# Editing a minibinder against a plant autophagy-related protein

The target is an autophagy-related protein from flowering plants (Mesangiospermae).

Target sequence: MARSVFKHEHDLEKRRAEAARIREKYPDRIPVIVEKAERSDIPNIDKKKYLVPADLTVGQFVYVIRKRIKLSAEKAIFIFVDNVLPPTGAIMSTIYDEKKDEDGFLYVTYSGENTFG

Starting binder: DEEDEEYLENLSPEERRRYRRMRRELRQAGREYGRPFREAERELRRALREGRMPGLFLVFEPDGSESDLEPVLYRYPQ

The predicted pose of the binder on its target:
Amino acid sequence: MARSVFKHEHDLEKRRAEAARIREKYPDRIPVIVEKAERSDIPNIDKKKYLVPADLTVGQFVYVIRKRIKLSAEKAIFIFVDNVLPPTGAIMSTIYDEKKDEDGFLYVTYSGENTFG
Amino acid sequence: DEEDEEYLENLSPEERRRYRRMRRELRQAGREYGRPFREAERELRRALREGRMPGLFLVFEPDGSESDLEPVLYRYPQ
Repeated sequence: MARSVFKHEHDLEKRRAEAARIREKYPDRIPVIVEKAERSDIPNIDKKKYLVPADLTVGQFVYVIRKRIKLSAEKAIFIFVDNVLPPTGAIMSTIYDEKKDEDGFLYVTYSGENTFG
Repeated sequence: DEEDEEYLENLSPEERRRYRRMRRELRQAGREYGRPFREAERELRRALREGRMPGLFLVFEPDGSESDLEPVLYRYPQ
């Protein structure tokens, strides 16, 4: 959607070439772009582009994002793919195969609110 | 390096393959990106001795600067 900063900053041909190169060099990893939902007030993440283990669960990925934004334990965080909240037990490689962008990256949005559901 | 074999025997075959793959990835990236990856390899070996199997993330800057490639190990409870 028009809300991805990464897509606005990099043209499709460059993104596609990069994702393809990543998949060749690191075949056991999933290339993921992580961005904050525009209207959420939780902290910004320091980096956007991640190569994650293929067998990582959504719940494990949420834990990692929580640590990277230094979110206090009492605050909620949710992740969304295609504006849908995936199950915590879902496997990142399965989500990637189903939801990857045409450029070859998987786009993940995080928010302090369950506003898409 | 060979000293890790004792600890590797405590892992399942799948876990051993995962660990060895992470080690290879860190070495390969360490040839290209240097000290942060060598430090991550030491951290991975330490985690093995502690009986934990971390996950390895590789983190890039969006602008394609490879000098900013950073390894991150996480120790998610299992």

All structures and outcomes here are predictions from a structural model, and none has been checked by experiment.

## R18->K/E70->L

The starting binder is the first template. Its R18, in helix 2, forms a salt bridge with target D55, while its E70, in strand 2, only grazes target R68.

This variant is predicted to perform far worse than the template. The model cannot place it reliably, so there are no contacts to explain the drop or single out either edit.

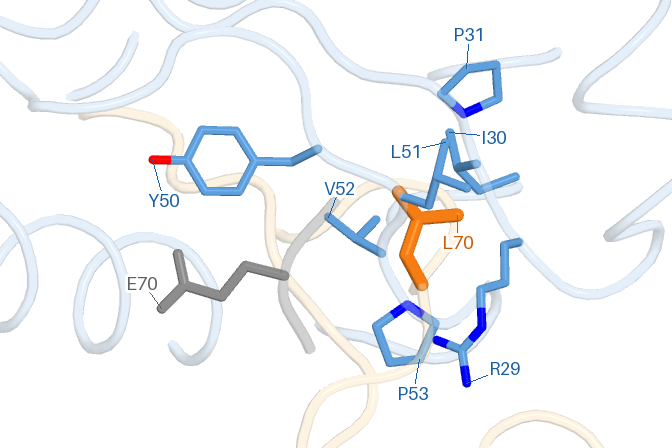
E70->L laid onto the template's pose, with the old side chain gray, the new one orange and target residues, including R29, Y50 and L51, blue. Dashes in these pictures mark polar contacts in a single prediction; the description keeps to bonds found in a majority of the models.

## E32->D/F57->L

Binder E32, in helix 2, pairs with target K25. Binder F57, in strand 1, nestles among target V52, P53, L56, F61 and V64.

The prediction is that this pair reduces binding. No trustworthy pose emerges. Both side chains get smaller and may fall short of their partners, but that is a guess.

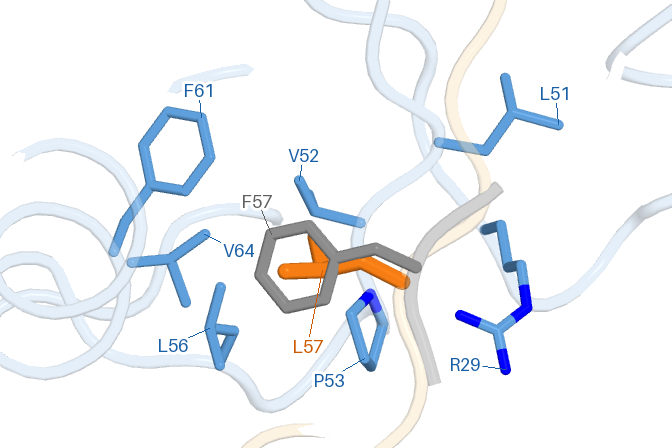
F57->L with target V52, P53, L56, F61 and V64.

## V72->W

Binder V72 sits in strand 2 and just brushes target R68.

The predicted outcome is a large loss of affinity. The pose becomes uncertain, leaving the cause open, though tryptophan may be too bulky here.

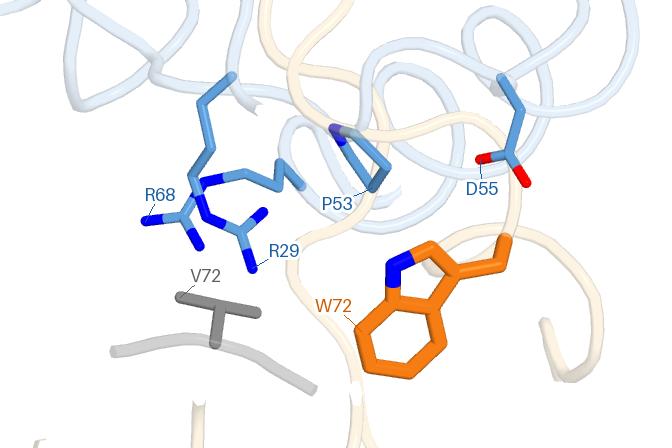
V72->W laid onto the template's pose, with target R29, P53, D55 and R68.

## P62->F

Binder P62, in strand 1, rests against target F6 and K48.

Computed affinity improves greatly, and this variant becomes the template. Binder F62 lies against target K49 and L51 and makes a backbone hydrogen bond with K49. Proline lacks a backbone NH, so phenylalanine probably allows better strand pairing while adding nonpolar surface.

The pose also shifts. Binder F60 now pairs with the backbone of target L51 instead of K49, and binder L58 takes over from binder L56 in hydrogen bonding to target R29. Binder E32 loses its salt bridge to target K25.

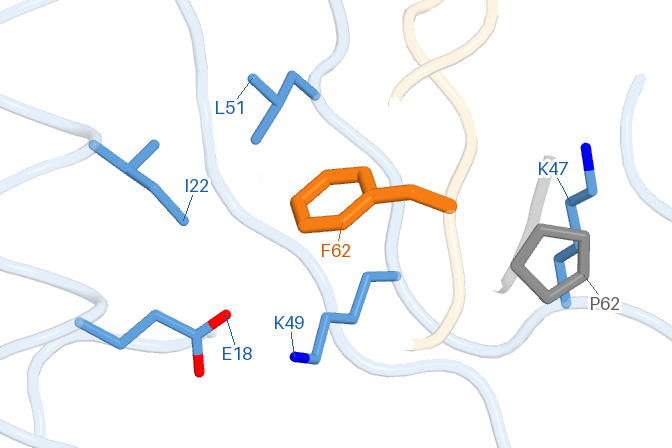
P62->F, with the old binder laid onto the new pose, beside target I22, K49 and L51.

## F60->M/E66->D

The ring of binder F60 touches target Y26, R29 and L51. Binder E66, in a loop, pairs with target R21 but sits near the similarly charged target E18.

The variant is predicted to perform on par with the template, which stays. Binder M60 loses target R29 but keeps Y26, L51 and the backbone bond, while binder D66 only skims target I22, K25 and Y26. A flexible nonpolar chain seems an adequate substitute for the ring.

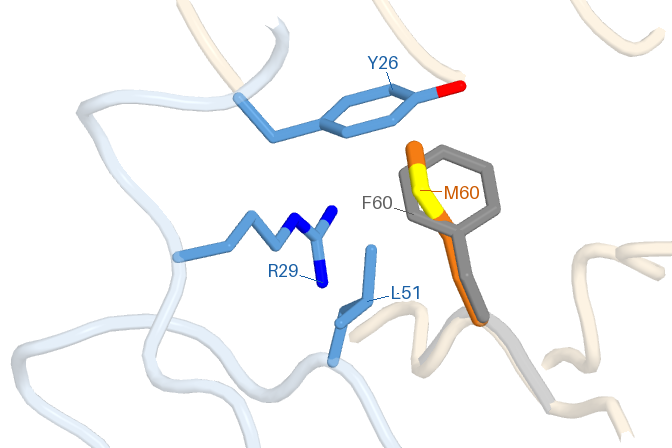
F60->M with target Y26, R29 and L51.

## N10->R

Binder N10, in helix 1, has no lasting contact with the target.

The model says the edit does essentially nothing to binding, and it is dropped. Arginine finds no partner either, which probably explains the result.

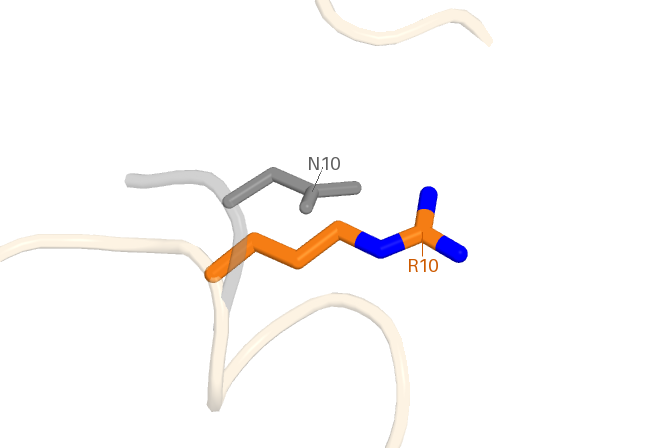
N10->R, with no target residue close enough to draw.

## F57->L/R75->M

Binder F57 now touches target L56, Q60 and V64. Binder R75, in strand 2, hydrogen bonds through its backbone to target Y63.

The expected result is a loss of affinity. Binder M75 keeps that bond, but binder L57 reaches only target P53 and L56, and nearby binder Y74 loses target Y63. Leucine may underfill this patch. Both variants carrying it fare worse, although neither isolates it.

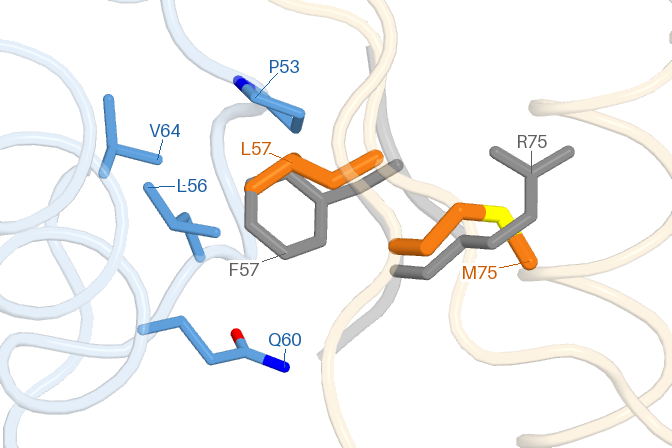
F57->L/R75->M with target P53, L56, Q60 and V64.

## E66->D

This edit shortens binder E66 alone, the loop residue that pairs with target R21 near target E18.

Modelled affinity shows no real departure from the template, which is kept. Binder D66 retains the salt bridge and touches target I22, suggesting that either acid serves.

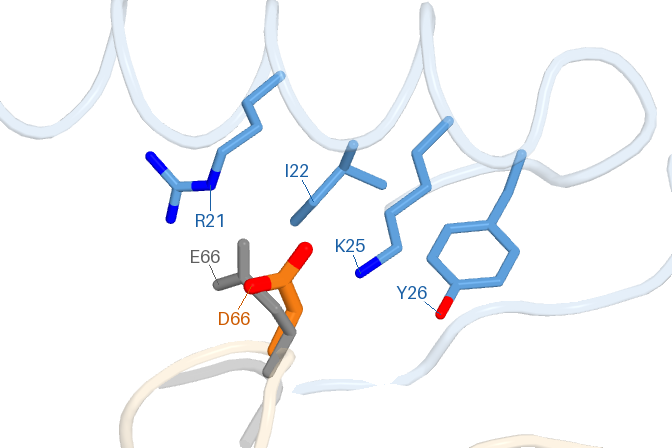
E66->D with target R21, I22, K25 and Y26.

## F60->Y/E66->D

The same loop edit now accompanies a hydroxyl on binder F60, the ring against target Y26, R29 and L51.

The pair is predicted to perform about as well as the template and is not adopted. Binder Y60 loses target Y26 but holds R29, L51 and the backbone bond, and binder D66 still pairs with target R21. The site apparently accepts either ring.

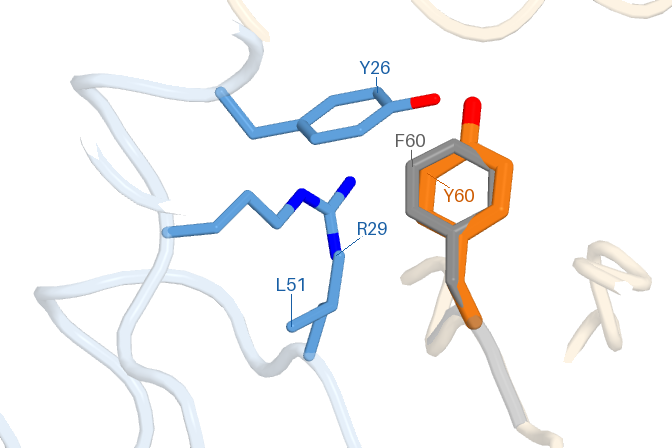
F60->Y with target Y26, R29 and L51.

## R21->E

The binder's own R21, in helix 2, forms a salt bridge with target D55.

By the model's call, reversing the charge leaves binding about the same, so arginine stays. Binder E21 loses the bridge and lies against the negatively charged target D28. These contacts do not explain why the swap is tolerated.

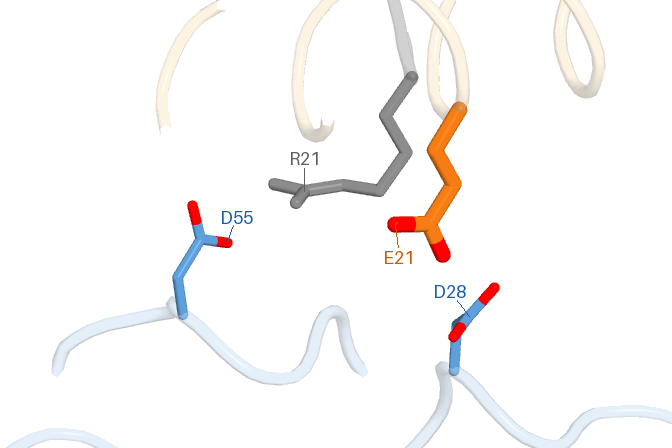
Binder R21->E with target D28 and D55.

## F60->R

This edit puts a positive charge where binder F60 meets target Y26, R29 and L51.

The predicted outcome is weaker affinity. Binder R60 keeps the backbone bond and touches target Y26 and L51, but its charge sits close to target R29. Repulsion is a likely cause, since uncharged methionine and tyrosine are tolerated.

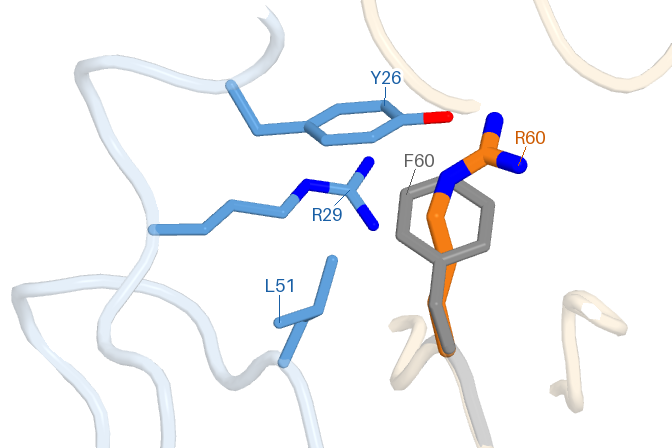
F60->R with target Y26, R29 and L51.

## R18->I

In the current template, binder R18 makes only glancing contact with target D55.

Computed affinity stays level, and the template stands. Isoleucine touches target D55 just as lightly, so the charge seems to contribute little in this pose.

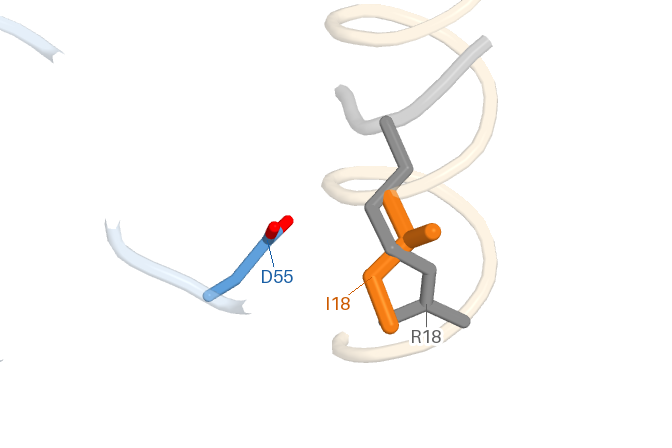
R18->I with target D55.

## Y7->H/P54->R

Neither binder Y7, in helix 1, nor binder P54, in the loop before strand 1, touches the target consistently.

This variant is predicted to perform better and becomes the template. The new residues make no steady contact either, but helix 2 gains some: binder E32 regains its salt bridge to target K25, binder Y33 hydrogen bonds to that lysine, and binder E25 settles against target R29. Binder R21 loses its bridge to target D55. The benefit looks indirect, perhaps from a freer loop, and neither edit can be credited alone.

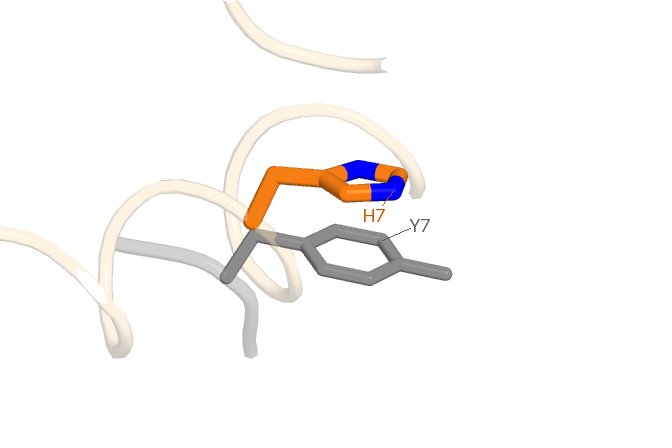
Y7->H, with the old binder laid onto the new pose and no target residue near enough to draw.

## F60->I/Y76->F

Binder F60 still touches target Y26, R29 and L51. Binder Y76, in the tail after strand 2, lies on target G59, Q60 and Y63.

The model predicts that these edits reduce binding. Binder I60 loses target R29, and binder F76 trades target G59 for L56 and V64. Methionine loses R29 without evident cost, so isoleucine's branched shape or the missing tyrosine hydroxyl may matter more.

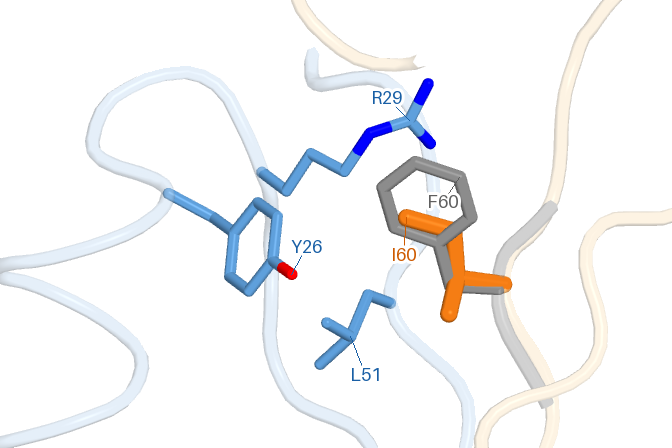
F60->I with target Y26, R29 and L51.

## Y74->D/Y76->S

Binder Y74, in strand 2, covers target Y63, V64 and K67, while binder Y76 covers G59, Q60 and Y63 on the same target helix.

The computed outcome is a loss of affinity. Binder D74 forms a salt bridge with target K67 but leaves Y63 and V64, and binder S76 hardly reaches the helix. The new charge pair probably cannot replace the surface the rings bury.

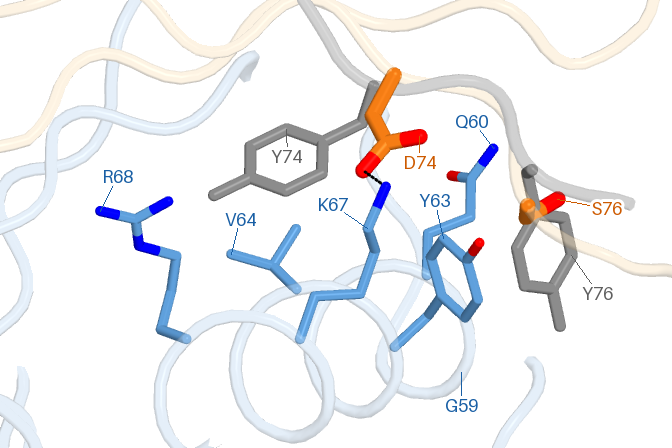
Y74->D/Y76->S with target G59, Q60, Y63, V64 and K67.

## E25->Y/Y74->V

Binder E25, in helix 2, forms a salt bridge with target R29 near the acidic target D28. Binder Y74 spans target Y63, V64 and K67.

Predicted affinity declines steeply from the template. Binder Y25 touches target Y26, D28 and R29 and hydrogen bonds to D28, but the salt bridge is gone. Binder V74 misses target K67, and binder Y33 and D63 lose their hydrogen bonds to target K25 and K48. The missing charge, the smaller side chain at 74, or both could be responsible.

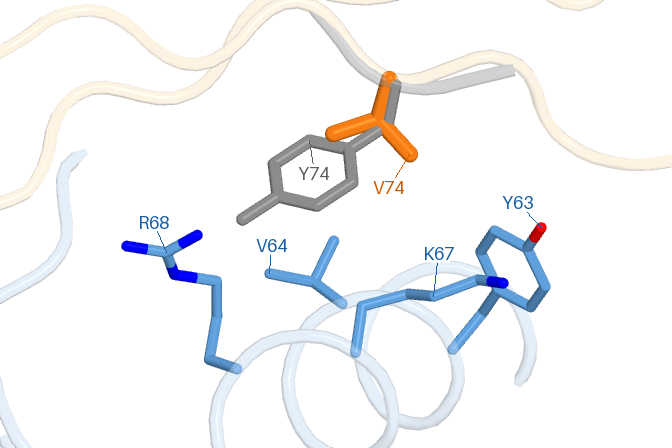
Y74->V with target Y63, V64, K67 and R68.

## What the predictions favor

The best design carries P62->F and Y7->H/P54->R. It has a confidently modelled interface and is predicted to bind far better than the start.

Final binder: DEEDEEHLENLSPEERRRYRRMRRELRQAGREYGRPFREAERELRRALREGRMRGLFLVFEFDGSESDLEPVLYRYPQ

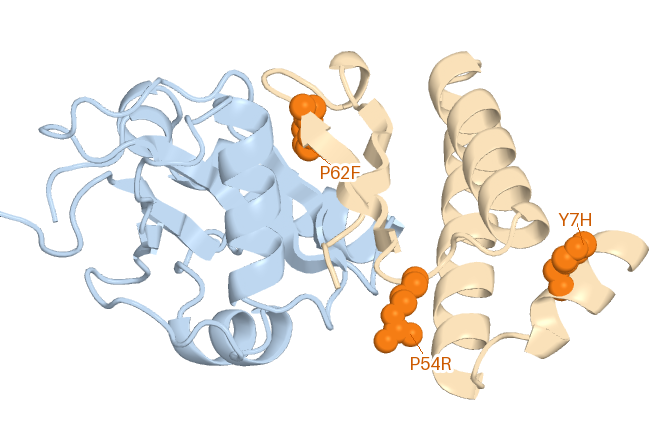
The final complex, with the target pale blue, the binder pale orange and side chains that differ from the start as orange spheres.

The predictions favor a binder strand whose positions 60 and 62 pair with the backbone of target L51 and K49. Phenylalanine in place of proline at 62 gives the largest predicted gain. Position 60 accepts phenylalanine, methionine or tyrosine. Aromatic rings at binder 57, 74 and 76 appear to suit the target helix around Y63 and V64, though that evidence comes from paired edits.

Around this core, the modelled design matches charges: binder E25 meets target R29, binder E32 and E66 meet target K25, and helix 2 arginines meet target D28 and D55. Binder positions 10, 18, 21 and 66 each tolerate the single edit tried.

The predictions argue against a positive charge at binder 60 and against tryptophan at 72. More tentatively, they discourage shrinking the rings at 57, 74 and 76 or giving up the acid at 25.